# Mutating a nanobody against a DUF192 domain-containing protein

The nanobody covers a varied surface on its target, a DUF192 domain-containing protein: an exposed strand, a cluster of phenylalanines beside a short helix, and a proline-rich loop. CDR3 lies along the strand and reaches the phenylalanines, while CDR2 and several framework residues meet the loop. All structures and mutation effects here are computed predictions, not measurements.

Target sequence: MKQKTLLIFLTIIILSGCTSKLTEVEKYPITIITQTGEVNIAAEAADEPGKIQTGLMHRKNLDANSGILFVFEKQEPVSFWMKNTLISLDMIFIFENGTISEVKTNVQPCHEDPCPTYPSNNPSKYVIEVNAEFCEKNGVNAGDRVNFEVLNSRS

Starting nanobody: QVQLVESGGGLVQAGGSLRLSCAASGRTSKITEMGWFRQAPGKERDIVAAIRRNEDSTYYADSVKGRFTISRDNAKNTVYLQMNSLKPEDTAVYYCNAYYGDGDGHVGRSSWGQGTQVTVSS

Computed backbone of the complex, before any changes:
């Protein structure tokens, strides 16, 4: 009971400490249809104010082909900044009809005040953030189509 | 909601100066930062300078540091860009942008002005 029970309890706590993996947000499949084929992303959804304001802040890494999908209530000019974001990102701006309007590549973390902002040139309904270099490596460009089947079914 | 009107663009010889103004009107109370962006033909629109509304904090792109100065007049909801020692590569349409942040949150909204042309002849 005494020492063995405590060690078992500490082991459970250590395994519960690994619940940071188990508390990772659910990810949804997103398909980008490029000139050379389909590209798949496993994305968290940032579809409410708190998630939108957090984004990928404080993340030390992001798995390959993982990302976050921002979903705004309406198509409008949006802007991003990289304060408290520790990893370099590509930003994929998407029209309501699922067409990529523009890509901002290799956006760097910011340790200044104020930080530069990254405003959309066109109104956006969705934005996908992925690791920097993702778009170049996978041939993701303006004009490509994005398939959000899981989000459409949630309307 | 917020309208931004740029002025002060034009044609100037290399080494010359111009002063741009951007007046904001409408529901300006939520503006947390204003800035200038520029777009040369065939290029992406890039940040030039930014200033916080309620602090003396400024940002400058490396290409303009020491030559350009951003300033504000909060009573008039206006920001200025003093452009000195102009070079042909500064030729672009200059756009004002108002940023509506929520503290240090990752995402905000923005409004664009119509743009003002700056042409620097060699």
């Amino acid at each position: 009971m005494k020492q063995k029970t405590l060690l078992i309890f500490l082991t459970i706590i250590i395994l519960s400490g690994c619940t940071s993996k188990l508390t990772e947000v659910e990810k949804y499949p997103i398909t980008i249809i490029t000139q050379t084929g389909e590209v798949n992303i496993a994305a968290e959804a940032a579809d409410e104010p708190g998630k939108i304001q957090t984004g990928l802040m404080h993340r030390k890494n992001l798995d390959a082909n993982s990302g976050i999908l921002f979903v705004f209530e309406k198509q409008e000019p949006v802007s991003f900044w990289m304060k408290n974001t520790l990893i370099s990102l590509d930003m994929i701006f998407i029209f309501e009809n699922g067409t990529i309007s523009e890509v901002k590549t290799n956006v760097q973390p910011c340790h200044e005040d104020p930080c530069p902002t990254y405003p959309s040139n066109n109104p956006s309904k969705y934005v996908i953030e992925v690791n920097a270099e993702f778009c170049e490596k996978n041939g993701v460009n303006a004009g490509d189509r994005v398939n959000f089947e899981v989000l459409n079914s949630r309307s | 909601q917020v309208q931004l009107v740029e002025s002060g663009g034009g044609l100037v010889q290399a080494g010359g100066s111009l002063r741009l103004s951007c007046a904001a009107s409408g529901r300006t109370s939520k503006i947390t930062e204003m800035g200038w962006f520029r777009q040369a033909p065939g290029k992406e629109r890039d940040i030039v300078a930014a200033i916080r509304r309620n602090e003396d904090s400024t940002y400058y792109a490396d290409s303009v540091k020491g030559r350009f100065t951003i300033s504000r007049d909060n009573a008039k909801n206006t920001v200025y860009l003093q452009m000195n020692s102009l070079k042909p590569e500064d030729t672009a349409v200059y756009y004002c942008n108002a940023y509506y942040g929520d503290g240090d949150g990752h995402v905000g909204r923005s409004s664009w002005g119509q743009g003002t042309q700056v042409t620097v002849s060699s």

Residues are numbered sequentially along each chain, without an antibody numbering scheme. Each design mutates the parent sequence, meaning the best one so far.

## Design 1: Y99S

Y99, in the binder's CDR3, rests against target S79 and T117. Following Y99S, predicted affinity decreases relative to the parent sequence. Serine hydrogen-bonds to S79, but contacts shift elsewhere, and binder R52 loses its salt bridge to target D113. The aromatic ring may help seat the nanobody.

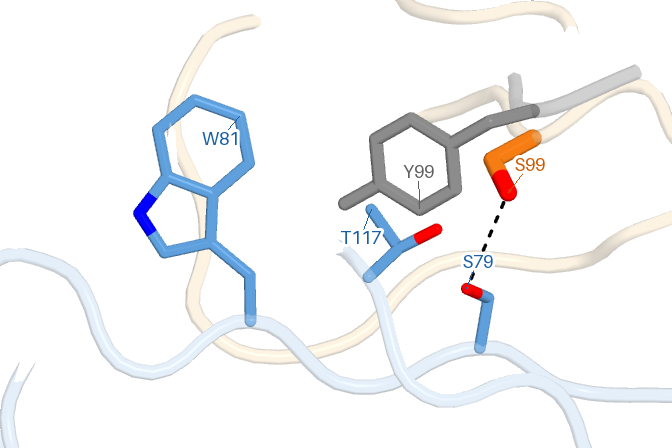
Y99S beside target S79, W81 and T117, with the old side chain gray, the new one orange and target residues blue. Only one of the repeated predictions is pictured each time, with dashes for its possible hydrogen bonds; the text goes by what most predictions agree on, which may be fewer bonds.

## Design 2: R109W

CDR3 residue R109 lies against target F72, E76 and V78, forming a salt bridge with E76. The R109W variant shows poorer predicted binding. Tryptophan touches V78 and hydrogen-bonds to E76, but a neutral ring probably cannot replace the charge pairing.

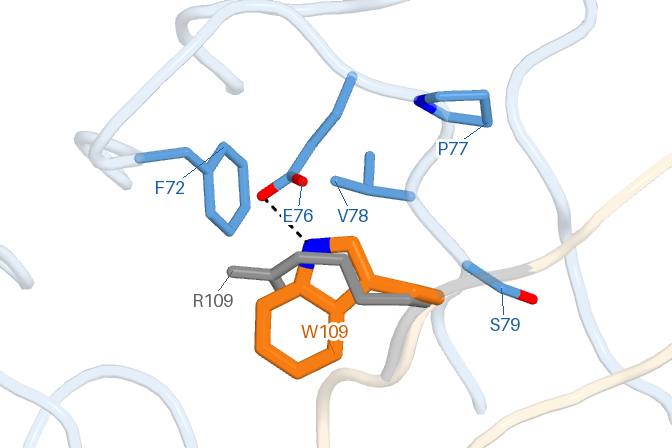
R109W with target F72, E76 and V78.

## Design 3: V107W

In CDR3, V107 nestles among target I52, F70, F72 and F80, and its backbone hydrogen-bonds to Q53. When V107W is introduced into the parent sequence, modelled binding declines. Tryptophan reaches target V78 but loses F70 and the Q53 bond, suggesting that it is too bulky for this hydrophobic site.

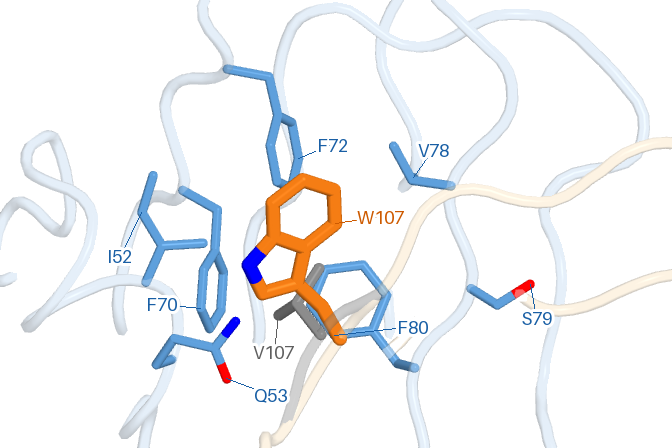
V107W among target I52, Q53, F70, F72 and F80.

## Design 4: S110T

S110 in CDR3 only grazes target P77, V78, S79 and P119. Against the parent sequence, S110T is predicted to win on binding, and it is carried forward. Threonine packs against all four residues and makes a backbone hydrogen bond with P77. Its branched side chain may fill a little space and favor an extended backbone, at least in this background.

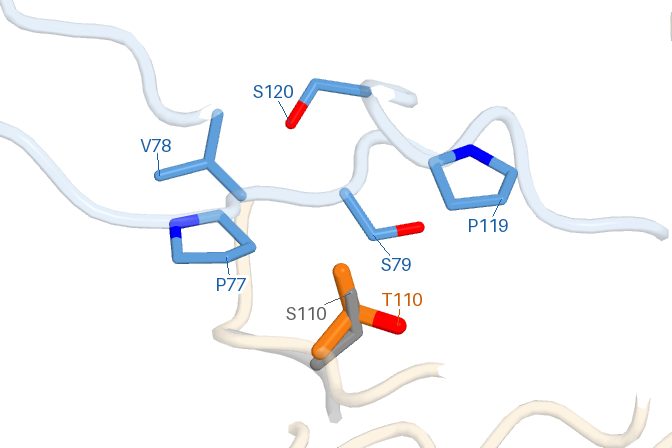
S110T with target P77, V78, S79 and P119.

## Design 5: Y59D

Y59 in CDR2 leans on target P116. Predicted affinity after Y59D falls far below that of the parent sequence. No reliable bound arrangement emerges, so the new contacts are unknown. Aromatic rings pack well against proline, and a short carboxylate plausibly suits this already acidic loop poorly.

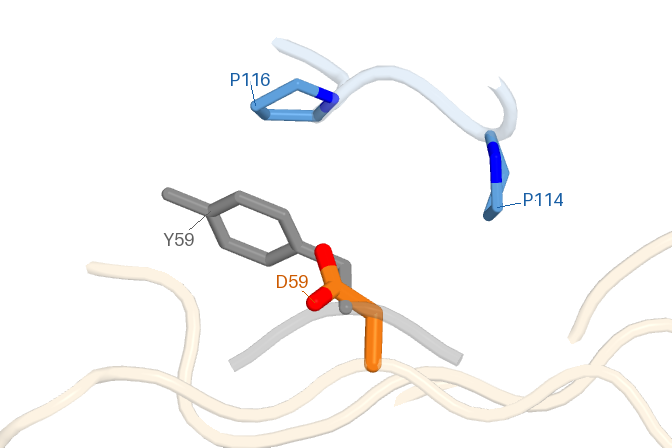
Y59D with target P114 and P116.

## Design 6: E33Q

CDR1 residue E33 makes only faint contact with target P114, C115 and T117. The E33Q variant shows better computed binding, so the parent sequence now carries E33Q/S110T. Glutamine hydrogen-bonds to the C115 backbone, and binder H106 gains a backbone hydrogen bond to target Q53. The amide probably helps by supplying a donor and removing negative charge near the acidic loop.

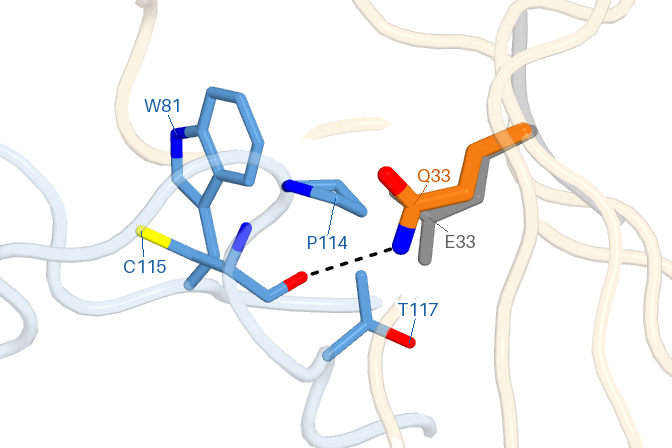
E33Q with target W81, P114, C115 and T117.

## Design 7: T58I

T58 in CDR2 sits at the fringe of target D113 and P114. With T58I in the parent sequence, predicted binding declines. Isoleucine scarcely reaches P114, and binder H106 loses its recently gained bond to target Q53. The local contacts do not explain the decline.

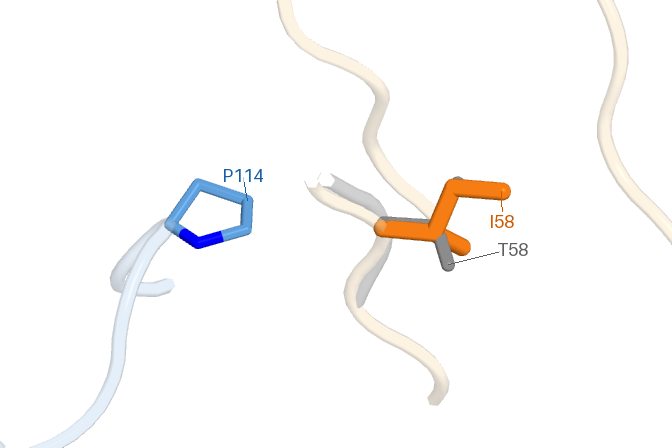
T58I near target P114.

## Design 8: G103N

G103 in CDR3 just brushes target W81. Against the parent sequence, G103N is expected to lose on binding. Its backbone gains a hydrogen bond to target K83, but binder D104 loses its packing there, and binder H106 loses some contact with target Q53. The loop may depend on glycine's flexibility.

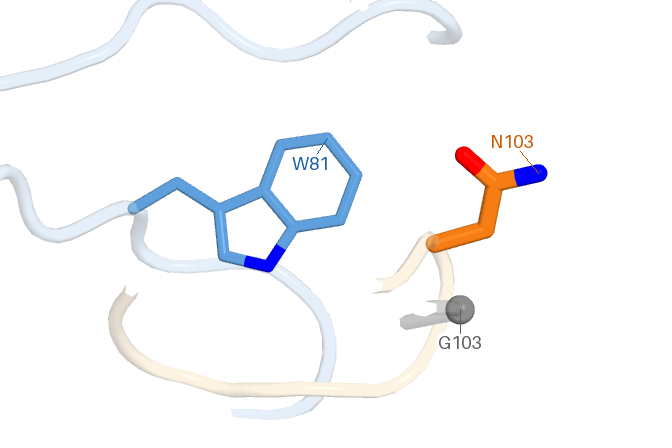
G103N near target W81.

## Design 9: R52F

CDR2 residue R52 forms a salt bridge with target D113 and touches P114, but also sits near the target's positively charged K83. Following R52F, computed affinity decreases from the parent sequence's level. Phenylalanine packs against target W81 and P114 and removes the like-charge pairing, yet the lost salt bridge apparently matters more.

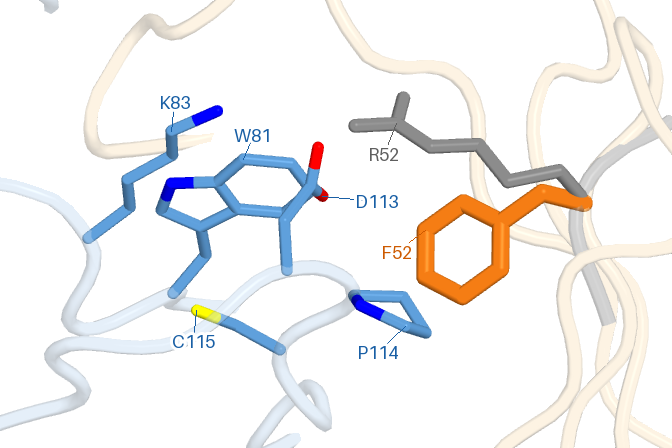
R52F with target W81, K83, D113 and P114.

## Design 10: H106N

H106 in CDR3 pairs its backbone with those of target Q53 and W81. It also packs against Q53, F70, F80 and E129, and its ring hydrogen-bonds to E129 and the W81 backbone. The H106N variant shows poorer predicted binding. Asparagine keeps the backbone pairing but turns to the backbones of target I52 and Q53 and touches M57. It seems too small to reproduce histidine's contacts with E129 and the phenylalanines.

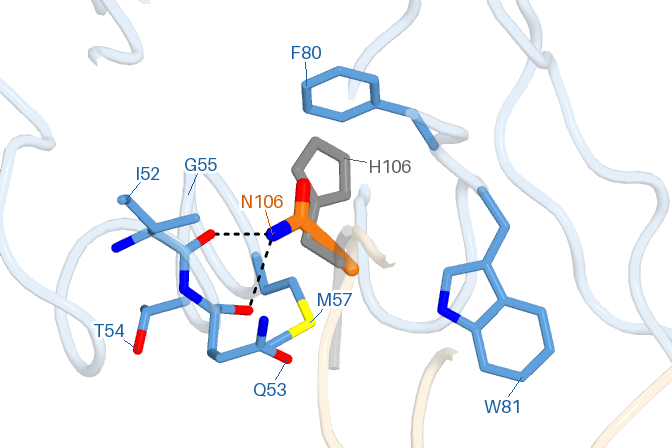
H106N with target I52, Q53, M57, F80 and W81.

## Design 11: T110S

This reversion replaces CDR3 residue T110, which contacts target P77, V78, S79 and P119. When T110S enters the parent sequence, modelled binding holds steady, and threonine is retained. Serine again only skims these residues, while binder N97 gains contact with P119. Threonine's earlier advantage may therefore depend on the background, which now includes Q33. Binder H106 also loses its extra bond to target Q53, so that loss alone need not lower predicted binding.

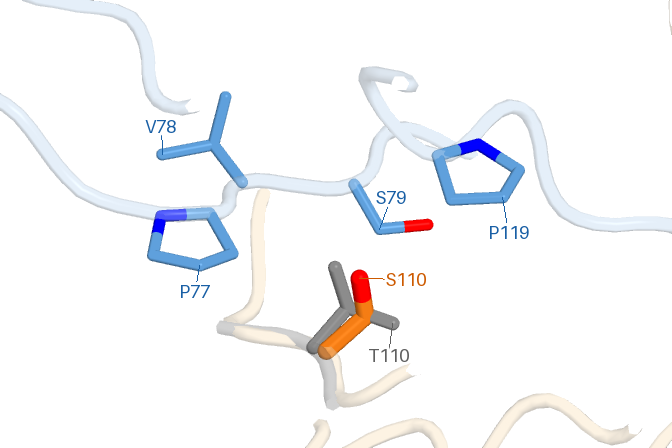
T110S with target P77, V78, S79 and P119.

## Design 12: D104E

D104 in CDR3 lies against target K83, and its backbone hydrogen-bonds to W81. Compared with the parent sequence, D104E likely loses on predicted binding. Glutamate makes only marginal contact with target M57, W81 and K83. Since the charge is unchanged, the extra length is the probable cause.

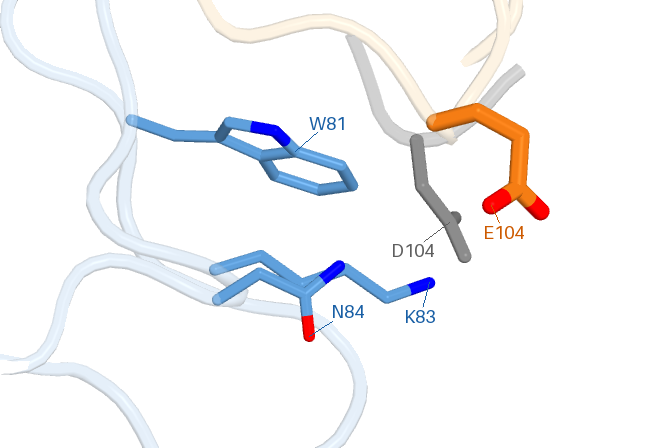
D104E with target W81, K83 and N84.

## Design 13: G103A

G103A adds a methyl group to the CDR3 glycine that lightly touches target W81. Predicted affinity decreases sharply relative to the parent sequence. Alanine hardly engages W81 or K83, while binder D104 loses its packing with K83 and binder Y59 with target P114. As with asparagine, a side chain may distort the loop, though the contacts do not explain the size of the drop.

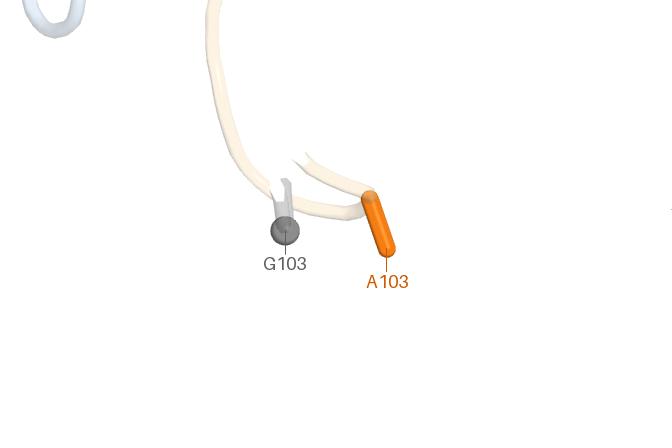
G103A, with no target residue close enough to be drawn.

## Design 14: S57M

S57 in CDR2 touches target P114. The S57M variant shows essentially unchanged computed binding and is not kept. Methionine rests on target D113 instead, apparently exchanging one contact for another of similar value.

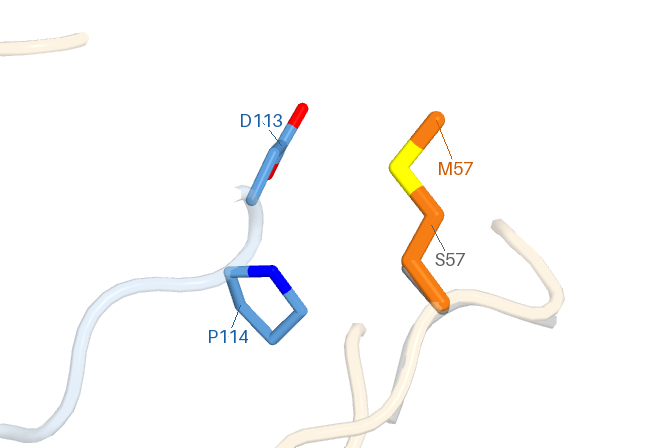
S57M with target D113 and P114.

## Design 15: G105A

The backbone of CDR3 residue G105 hydrogen-bonds to target W81. When G105A is introduced into the parent sequence, predicted binding declines. Alanine keeps that bond and touches target Q53, while binder H106 loses some of its own Q53 contacts. The methyl group may crowd this stretch of loop or restrict its shape.

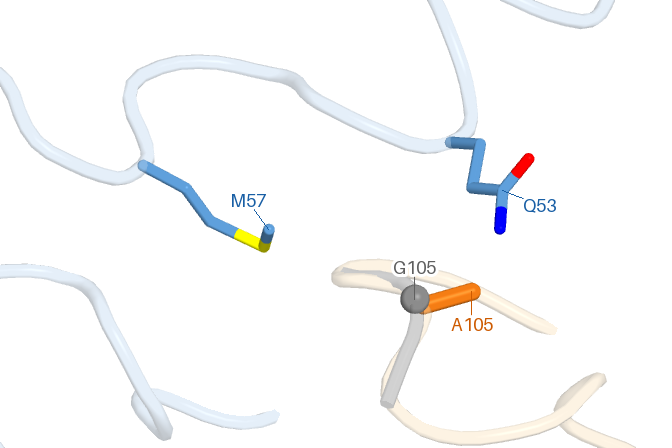
G105A with target Q53 and M57.

## Design 16: Y59W

In the current parent sequence, CDR2 residue Y59 spans target E112, P114 and P116. Against that parent, Y59W is predicted to tie on binding, and tyrosine stays. Tryptophan preserves the packing and adds a hydrogen bond to E112. Taken with Y59D, this suggests that an aromatic face matters more than the particular ring.

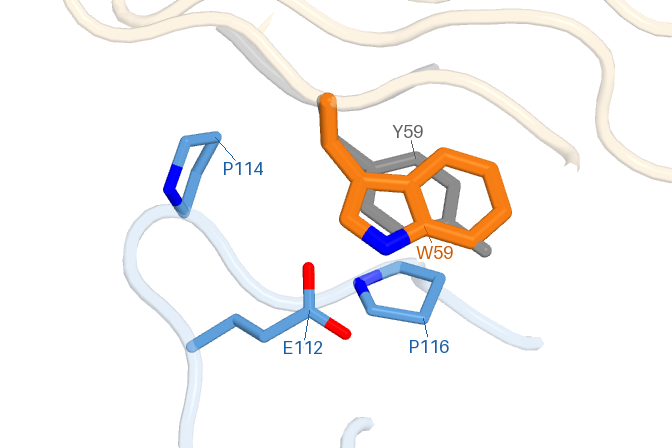
Y59W with target E112, P114 and P116.

## Design 17: H106K

H106K replaces the CDR3 histidine that contacts target F70 and F80 and hydrogen-bonds to E129. Modelled affinity decreases relative to the parent sequence. Lysine retains most contacts, forms a salt bridge with E129 and hydrogen-bonds to target T85, so contacts alone do not explain the result. Confining a flexible, charged side chain beside phenylalanines may cost more than the new bonds return.

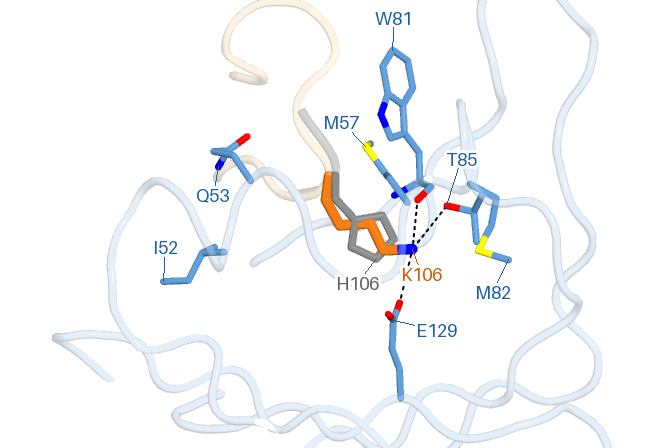
H106K with target Q53, M57, W81, T85 and E129.

## Design 18: R109W

In the E33Q/S110T background, CDR3 residue R109 packs only against target E76, its salt-bridge partner. The R109W variant again shows poorer predicted binding. Tryptophan touches E76, this time without a hydrogen bond. A loss in both backgrounds points to the value of the charge pair.

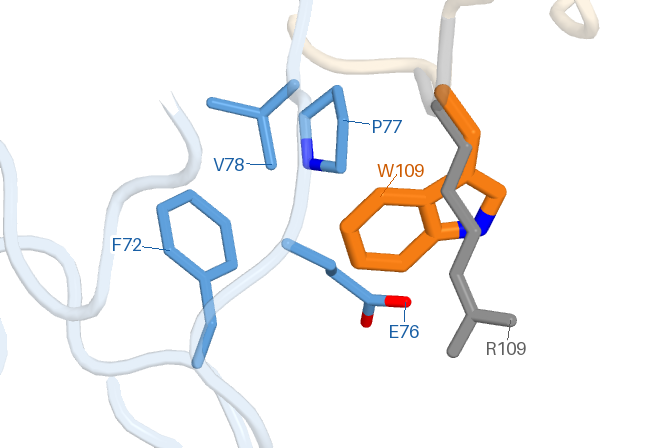
R109W with target F72, E76, P77 and V78.

## The final design: E33Q/S110T

The best design carries E33Q/S110T. It is predicted to bind far better than the starting nanobody, and its interface is modelled with confidence.

Final sequence: QVQLVESGGGLVQAGGSLRLSCAASGRTSKITQMGWFRQAPGKERDIVAAIRRNEDSTYYADSVKGRFTISRDNAKNTVYLQMNSLKPEDTAVYYCNAYYGDGDGHVGRTSWGQGTQVTVSS

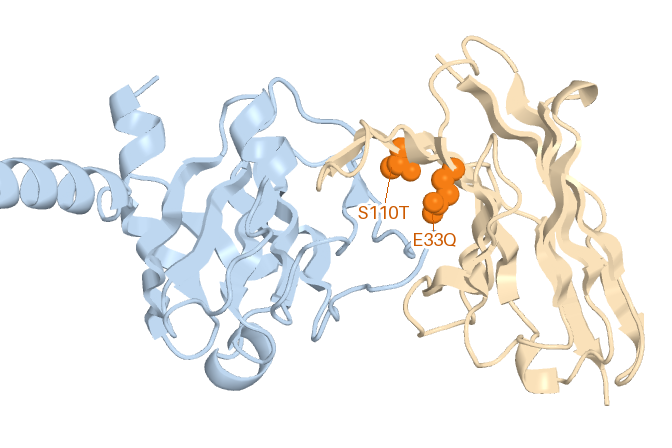
The final complex, with the target pale blue, the binder pale orange and the side chains of E33Q/S110T as orange spheres.

## What this target wants from a binder

The predictions favor an interface carried by binder CDR3 residues 104 to 110, with backbone hydrogen bonds to target Q53, P77, S79 and W81. Within that stretch, they prefer the short aspartate at 104 beside target K83, histidine at 106 to reach E129, a compact valine at 107 among the phenylalanines, and arginine at 109 to pair with E76. Threonine suits position 110, although serine does about as well once Q33 is present.

Along the target's proline-rich loop, they favor a neutral amide at binder position 33, arginine at 52 opposite target D113, tyrosine or tryptophan at 59, and tyrosine at 99. Position 57 accepts serine or methionine. Framework residues F37, R45, I47 and W112 also contact this loop, but their preferences are untested.

The predictions argue most strongly against aspartate at binder position 59 and alanine at 103. More broadly, they favor keeping glycine at 103 and 105 and threonine at 58, avoiding extra bulk at 107, and preserving the salt-bridging arginines over aromatic replacements.